Student: A proline sits in a loop of this target, a bacterial MarR family transcriptional regulator, with several side chains of an 82-residue minibinder gathered around it.

The target sequence is: MKRKTDHPPEIEPIQDKSRVEPPTATQAAAKEPVLAVMRELVRTYQAFYTYDEEHIRQLGLTVPQFDVICTLGNTPGMMMGQIAEKTLVTKGTLTGIVDRLEKKGLVRREVPPDNRRCFIVVLTVDGERVFEEVFPAHIAYMKERLSSLSHEEMQYIQRSLIRLREFF

The starting binder is: MPETYQERLARLARKAVRELIEEGLLAETKTPDGDVEAKEETDEDGNTYYVYTFYPKDGSPPASVPHLPPSGPYADPPERLR

Modelled complex:
């Protein structure tokens, strides 16, 4: 016989303490297999970016500058909109990147002969020399890190990434 | 004197031919005398590259040379589903 006034009310557990409660909606969502795939994608990109940026910095460039220089390499030049579409540089920052590259003497603006209301950005002679040096060097740097992957493994990874990209 | 757009195309096309010859992918030949056109193409993986077409003055058939590899290590991100 228990007296209610002599001790706090009992709080009976809703369930057996040895039993695992069903996961909450947020716990269940956190365990979805698709989320594990997306987490690995993000972690892979972060690891890649860290490795990538280290070498580009040693070449004397920022990542956006390298992206623009290499995108212009072996081309007759591009309009600003084309550069924005072909790089990871956002449209809002691209003008500043091009201005800095122009100040470095690596690019210049040119008005096309048949469209005087717009300009293209072209590599200068010095910009072409930088491209010829930095692009092969950076690809070799990336190739070195991945050198233990077989051709078959590289193809499998590439096909898997292409398949995943198709859903977005 | 600054290089004209057409002079730049011709220079880039000659560079592409020389690189292919050095790689053993093209037999050593004279670059055709005449106009050059450039056309941007996309490979099956979505990477863009330029194809240079030479139009010989002597009326020989046009010849095209791709400039490989595609420029830009991170070329276009896909802007749209393909």
């Amino acid at each position: 016989m228990k007296r209610k006034t002599d001790h706090p009310p009992e709080i009976e557990p809703i369930q057996d303490k040895s039993r695992v409660e069903p996961p909450t909606a947020t716990q269940a969502a956190a365990k979805e297999p698709v989320l594990a795939v997306m987490r690995e994608l993000v972690r892979t990109y972060q690891a890649f970016y860290t490795y990538d940026e280290e070498h580009i910095r040693q070449l004397g460039l920022t990542v956006p500058q390298f992206d623009v220089i290499c995108t212009l390499g072996n081309t007759p030049g591009m309009m600003m909109g084309q550069i924005a579409e072909k790089t990871l540089v956002t449209k809002g920052t691209l003008t500043g990147i091009v201005d800095r590259l122009e100040k470095k003497g690596l690019v210049r603006r040119e008005v096309p002969p048949d469209n005087r209301r717009c300009f293209i950005v072209v590599l200068t002679v010095d910009g072409e020399r930088v491209f010829e040096e930095v692009f092969p060097a950076h690809i070799a740097y990336m190739k070195e890190r991945l050198s233990s992957l077989s051709h078959e493994e590289m193809q499998y990874i590439q096909r898997s990434l292409i398949r995943l990209r198709e859903f977005f | 004197m600054p290089e004209t757009y057409q002079e730049r195309l011709a220079r880039l096309a000659r560079k592409a031919v020389r690189e292919l010859i050095e790689e053993g992918l093209l037999a050593e030949t004279k670059t055709p005398d005449g106009d050059v056109e450039a056309k941007e193409e996309t490979d099956e993986d979505g990477n863009t590259y330029y194809v240079y077409t030479f139009y010989p003055k002597d009326g020989s058939p046009p010849a095209s040379v791709p400039h490989l590899p595609p420029s830009g290590p991170y070329a276009d991100p896909p802007e749209r589903l393909r």

How do they meet?

Tutor: The structures are computed models, so every effect on binding is a prediction rather than a measurement. That proline is target Pro76, contacted by binder Tyr5, Arg8, Leu9 and Leu12 from the first helix and Tyr50 from a strand. At a second patch, a binder loop sets Pro73 and Tyr74 against the target's helices.

Student: What happens with the binder mutations R8Q and E79M?

Tutor: Arg8 lies against target Pro76 and Val122, hydrogen-bonds to the Pro76 backbone and forms a salt bridge with Glu110, though it sits near the target's positive Arg108. Loop residue Glu79 has no lasting contact. Predicted binding is greatly reduced, and no reliable pose emerges. Losing the arginine's interactions may contribute, but neither mutation is tested alone.

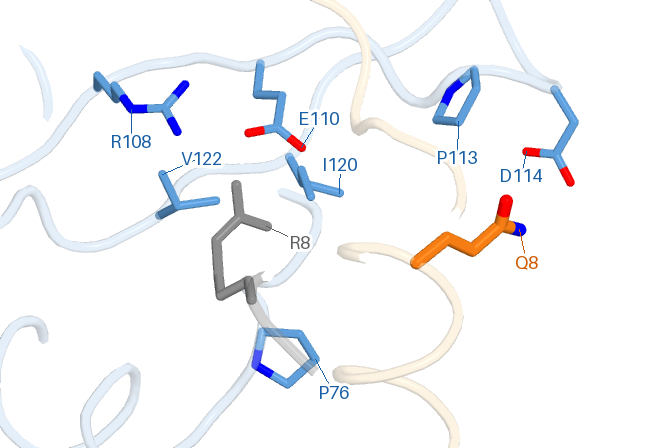
R8Q is overlaid on the earlier pose, with the old side chain gray, the new one orange, and target residues including Pro76, Glu110 and Val122 blue. These views use one predicted model apiece and draw its polar contacts as dashes; the text counts only contacts that most of the models share.

Student: What about D45R, L68F and E79P?

Tutor: All three replace loop residues that make no stable contact with the target. Predicted binding is improved, and this variant becomes the incumbent, the design on which further mutations are made. The new residues form no lasting contacts either, so the interface does not explain the gain.

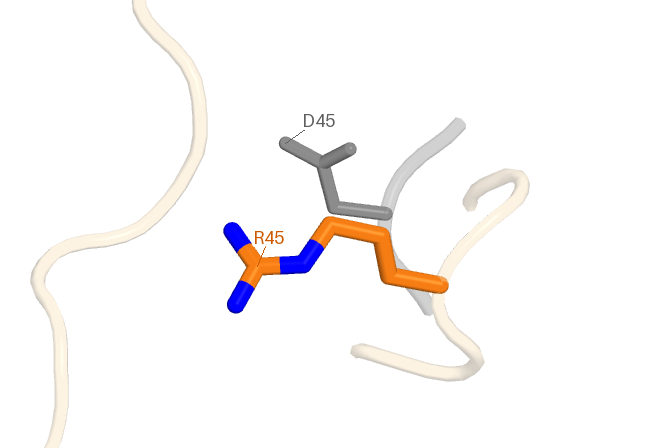
D45R is shown with the old binder overlaid on the new pose and no target residue near enough to draw.

Student: And E3N, K15Y and Y74M?

Tutor: Binder Glu3 sits near the target's like-charged Glu128, while Lys15 hydrogen-bonds to target Asn74 and pairs with Glu132. Binder Tyr74 nestles among target Phe48, Asp52, Val63, Phe66, Asp67 and Leu88, hydrogen-bonding to Asp52. This variant sharply reduces predicted binding and cannot be placed with confidence. Disturbing both patches at once may be the cause.

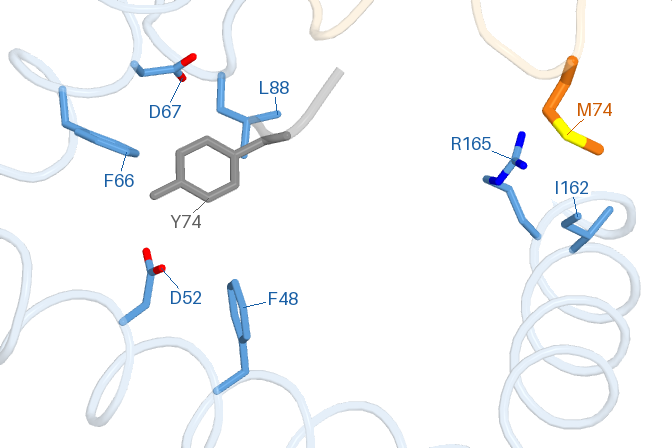
Y74M is overlaid on the earlier pose near target Phe48, Asp52, Phe66 and Leu88.

Student: How do Y74E and A75P fare?

Tutor: Tyr74 fills that pocket, and its neighbor Ala75 grazes target Lys86. Predicted binding is reduced. Neither replacement keeps a steady contact, the pose shifts, and binder Pro73 loses its packing. Glutamate probably suits the pocket poorly because target Asp52 and Asp67 are also negative.

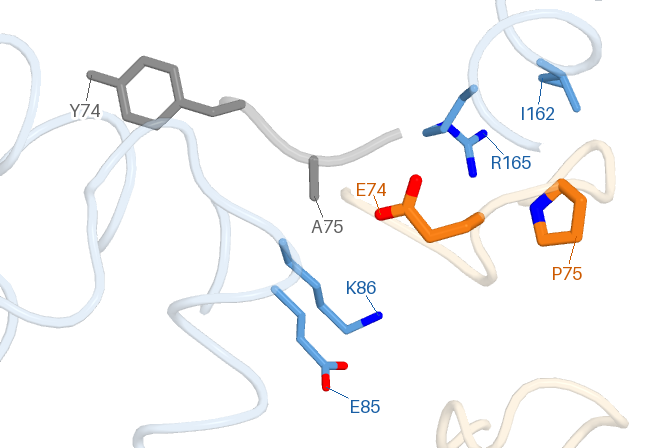
Y74E and A75P are shown in the new pose with the old binder overlaid, near target Glu85, Lys86, Ile162 and Arg165.

Student: What comes of L12N, E40L and Y74F?

Tutor: Leu12 covers target Asn74, Thr75 and Pro76, strand residue Glu40 brushes target Gln82, and binder Tyr74 bonds to target Asp52. There is a large reduction in predicted binding, with no dependable pose. Phenylalanine lacks the hydrogen-bonding hydroxyl and asparagine offers less nonpolar surface than leucine, so either could matter.

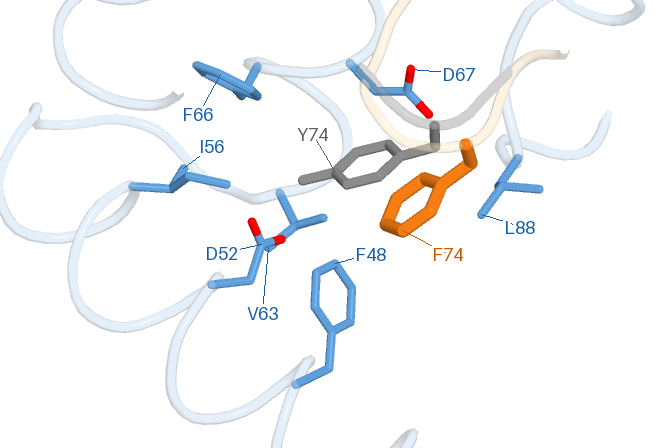
Y74F is shown among target Phe48, Asp52, Val63 and Phe66.

Student: Suppose Y74F comes with R8M and N47P instead?

Tutor: Besides the pocket tyrosine, this replaces Arg8, on target Pro76, and strand residue Asn47, which skims target Lys86. Predicted binding is again greatly reduced, and the placement is uncertain. Suspicion of the missing hydroxyl grows, but the arginine is also gone, and proline can disrupt a strand.

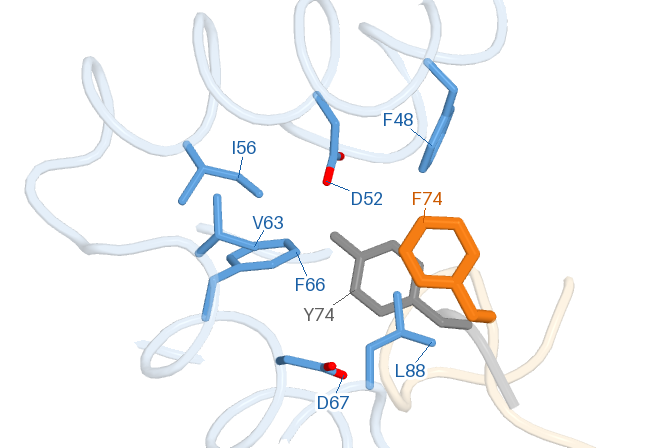
Y74F appears beside target Asp52, Ile56, Asp67 and Leu88.

Student: What do K30F, E41K and P78G do?

Tutor: Lys30 and Pro78 lie in binder loops and Glu41 in a strand, none in steady contact with the target. Together the mutations improve predicted binding, giving a new incumbent. The replacements stay out of contact too, but binder Glu3 now rests on target Val125, and Lys15 trades its hydrogen bond to target Asn74 for packing. These small changes leave the cause unclear.

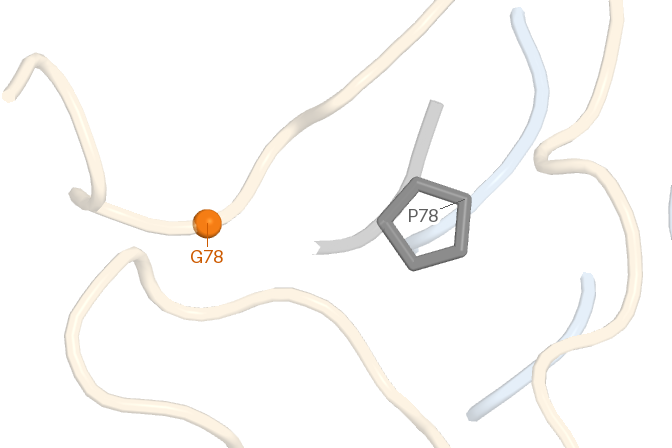
P78G is shown with the old binder overlaid on the new pose and no target residue within drawing range.

Student: How about P2D, T48D and P77N?

Tutor: Binder Pro2 grazes target Arg108. Thr48, on a strand, hydrogen-bonds to target Lys86, which binder Pro77 also brushes. Predicted binding is reduced. Asp2 and Asp48 form salt bridges with target Arg108 and Lys86 respectively, and Asn77 makes only light contacts. However, the pose shifts and binder Pro73 leaves target Asp67 and Cys70, so lost packing may outweigh the new charge pairs.

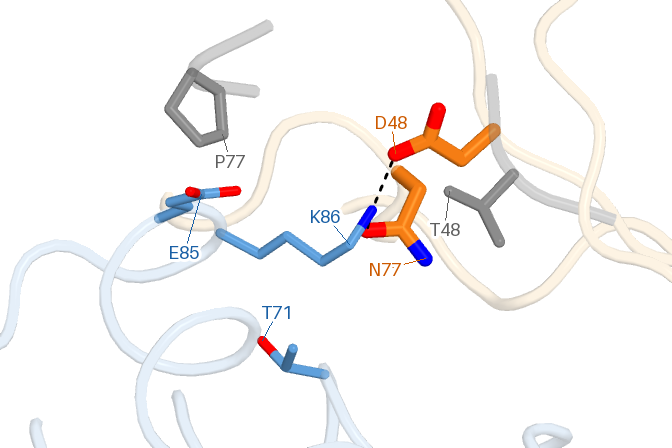
T48D and P77N are shown with target Thr71, Glu85 and Lys86.

Student: What follows from H67Q, P73L and Y74D?

Tutor: Strand residue His67 lightly touches target Asn74. Pro73 sits on target Phe66, Asp67 and Cys70, beside the pocket tyrosine. The combination reduces predicted binding. Gln67 gains a hydrogen bond to the backbone of target Asn74, but the binder moves and both new loop residues disengage. Like glutamate, aspartate is plausibly repelled by the acidic pocket.

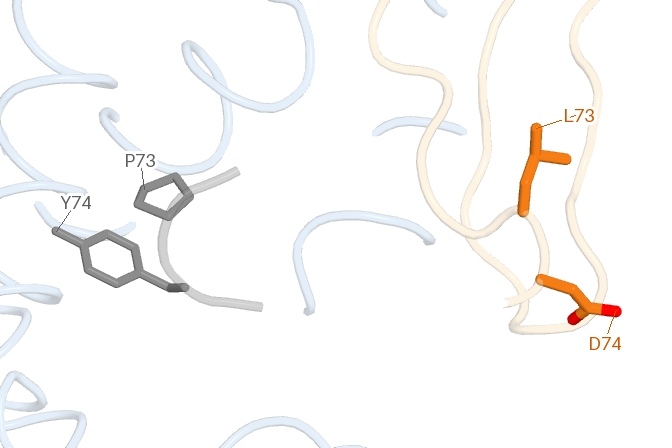
Y74D and P73L are shown with the old binder overlaid on the new pose and no target residue close enough to include.

Student: And S71Y with P73H?

Tutor: Ser71, in the same binder loop, just reaches target Cys70, where Pro73 also rests. Here predicted binding is strongly reduced. Tyr71 skims target Thr71 and Lys86, while His73 hydrogen-bonds to target Asp52 and lies against Phe66 and Asp67. Binder Tyr74 loses its packing on those last two, suggesting that histidine competes for its space.

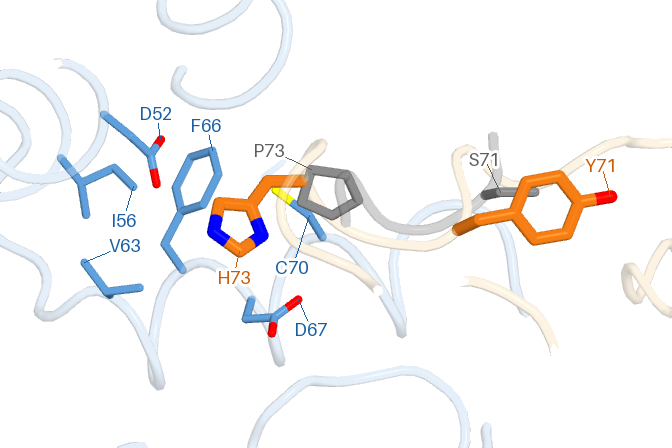
P73H and S71Y are shown with target Asp52, Phe66, Asp67 and Cys70.

Student: What is the effect of G72D and A75D?

Tutor: Gly72 lightly contacts target Cys70 and Thr71, and Ala75 leans on target Thr87 and Leu88. The pair greatly reduces predicted binding. Asp72 lands near target Asp67, Asp75 has no stable partner, and binder Pro73 loses packing as the pose shifts. Charge repulsion and the loss of a small nonpolar contact are both plausible causes.

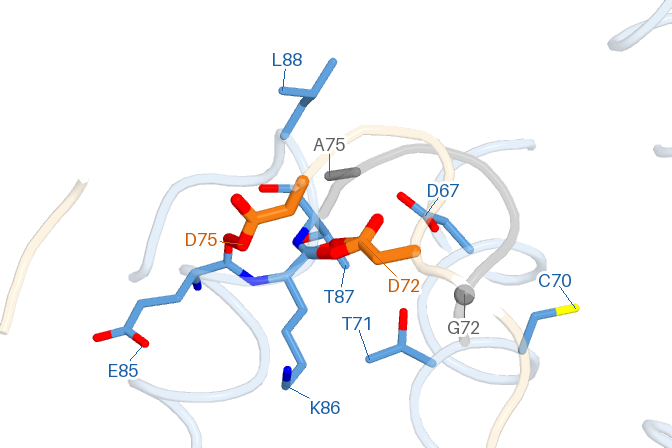
A75D and G72D are shown with target Asp67, Cys70, Thr87 and Leu88.

Student: Where do I21R, P66D and S71G lead?

Tutor: Ile21 in the helix and Pro66 in a strand have no regular target partners, and Ser71 grazes target Cys70. Predicted binding is essentially unchanged, so the incumbent stays. Arg21 and Asp66 gain no steady contacts, while Gly71 brushes target Cys70 and Phe135. The serine side chain seems dispensable.

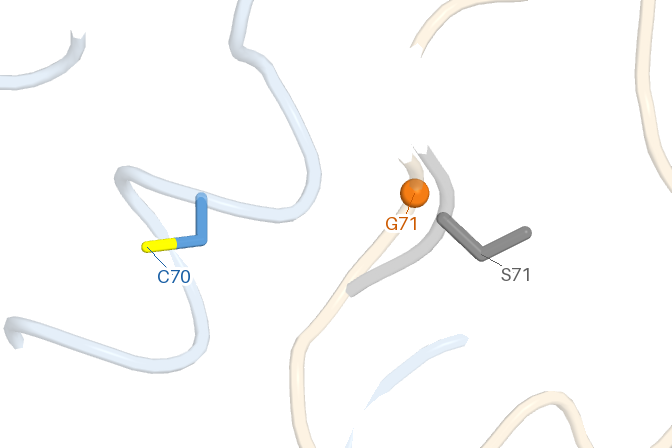
S71G is shown beside target Cys70.

Student: What about R8N, K15Y and P77R?

Tutor: Arg8 contacts target Pro76, Val122 and Glu110, Lys15 meets target Asn74 and Glu132, and Pro77 skims target Lys86. Predicted binding is reduced by a wide margin. Asn8 scarcely reaches target Pro76 and Val122, Tyr15 only grazes target Asn74, and Arg77 has no lasting contact. The helix gives up both packing and salt bridges, which probably accounts for the drop.

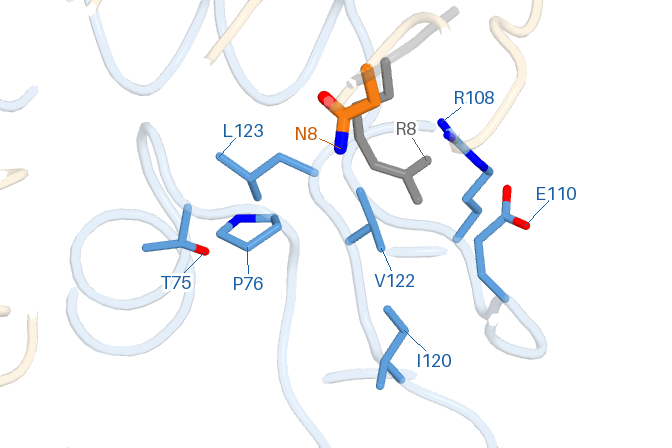
R8N is shown with target Pro76, Arg108, Glu110 and Val122.

Student: How does E3D with P73K turn out?

Tutor: Glu3 rests on target Val125 and hydrogen-bonds through its backbone to target Arg108. Pro73 lies on target Phe66, Asp67 and Cys70. The result is reduced predicted binding. Asp3 keeps the backbone bond and adds a salt bridge to Arg108, though near target Glu128. Lys73 pairs with target Asp52 and Asp67, but binder Tyr74 loses its hold on Asp52 and Val63. Even a complementary charge seems costly when it takes the tyrosine's partner.

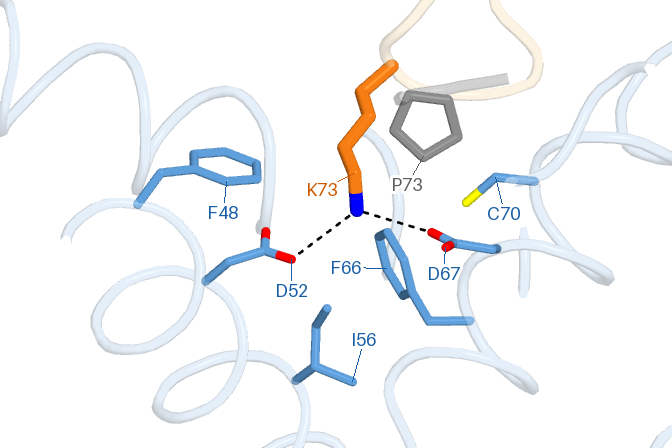
P73K is shown with target Asp52, Phe66, Asp67 and Cys70.

Student: And L9F with L12Y?

Tutor: Both helix leucines touch target Pro76, and Leu12 also covers target Asn74 and Thr75. Predicted binding is sharply reduced. The rings keep those contacts, and Tyr12 adds a hydrogen bond to target Glu128. Yet binder Glu3 loses target Arg108 and Val125, and Lys15 stops packing against target Asn74. The extra bulk may keep the helix from seating well.

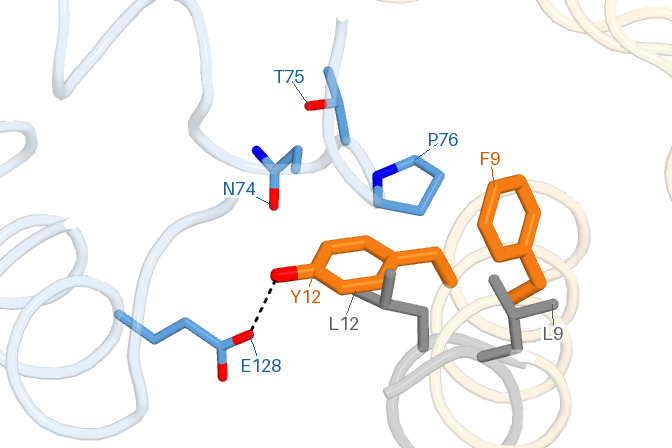
L12Y and L9F are shown with target Asn74, Thr75, Pro76 and Glu128.

Student: What happens with P69I, Y74E and A75Y?

Tutor: In the binder loop, Pro69 lies on target Asn74 and Thr75, Tyr74 fills the pocket, and Ala75 meets target Thr87 and Leu88. This variant shows greatly reduced predicted binding. In a shifted pose, Ile69 retains target Asn74, Glu74 merely grazes target Gln158, and Tyr75 has no steady partner. Once more, an acid at binder position 74 accompanies a vacated pocket, consistent with repulsion.

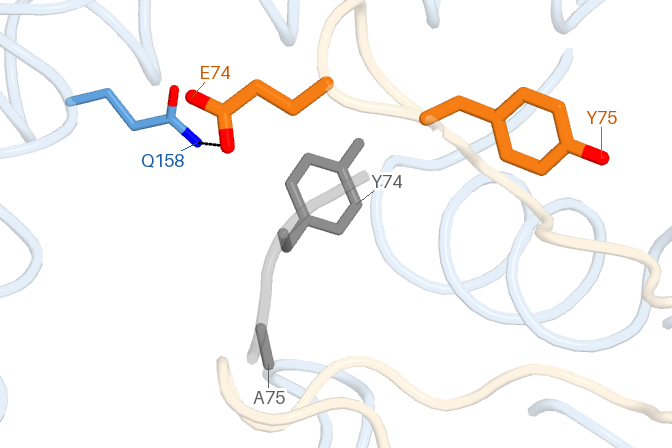
Y74E and A75Y are shown with target Gln158, the old binder overlaid on the new pose.

Student: What do R8L and S71G do together?

Tutor: Arg8 still lies on target Pro76 and Val122, bonding to the Pro76 backbone and Glu110 near the like-charged Arg108. Ser71 brushes target Cys70. Predicted binding is improved, making this variant the incumbent. Leu8 keeps the packing without the polar bonds, and Gly71 lightly touches target Cys70 and Phe135. Binder Tyr5 takes over the hydrogen bond to the Pro76 backbone and settles against target Glu110 and Ile120.

Leucine may preserve the fit while removing repulsion from target Arg108. S71G also appears in the unchanged variant, which points toward R8L without isolating it. Removing the charge is no guarantee, since the glutamine, methionine and asparagine variants all fare poorly, each alongside other mutations.

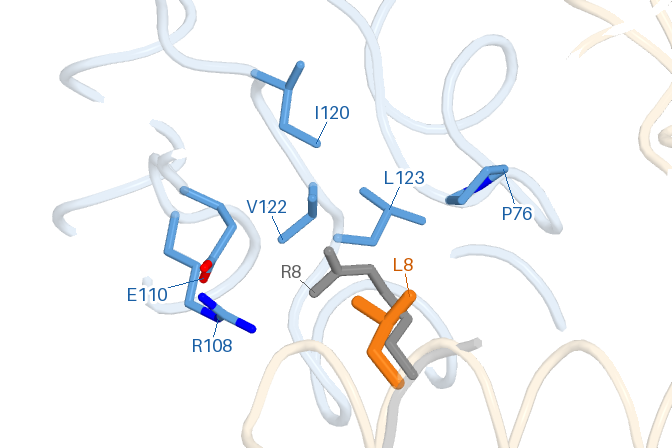
R8L is shown with target Pro76, Arg108, Glu110, Ile120 and Val122.

Student: Which design is best overall?

Tutor: This incumbent, whose predicted binding is greatly improved over the start and whose interface is modeled with confidence. It carries R8L, K30F, E41K, D45R, L68F, S71G, P78G and E79P.

Its sequence is: MPETYQELLARLARKAVRELIEEGLLAETFTPDGDVEAKEKTDERGNTYYVYTFYPKDGSPPASVPHFPPGGPYADPGPRLR

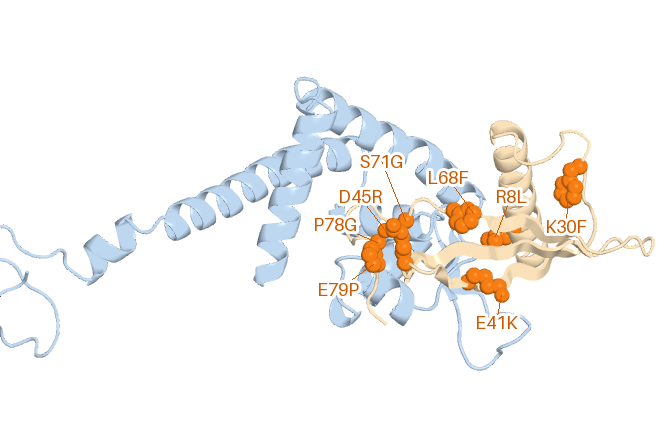
The whole final complex is shown with the target pale blue, the binder pale orange, and side chains that differ from the start as orange spheres.

Student: So what does this target want from a binder?

Tutor: Around target Pro76, the predictions favor moderately sized nonpolar side chains, binder Leu8 and Leu12, alongside Tyr50 and a hydrogen-bonding Tyr5. Polar contacts surround these, with binder Lys15, Glu40 and Thr48 meeting target Glu132, Gln82 and Lys86 respectively. At the helical pocket, they favor a compact binder Pro73, a small Ala75, and Tyr74, whose ring packs while its hydroxyl reaches target Asp52.

They disfavor acids at binder positions 72, 74 and 75, larger residues at 73 that compete with the tyrosine, and paired aromatics at 9 and 12. These preferences are inferred from combined mutations, but a pattern recurs: a new salt bridge or hydrogen bond does little for predicted binding when it costs the packing that seats the helix or the loop.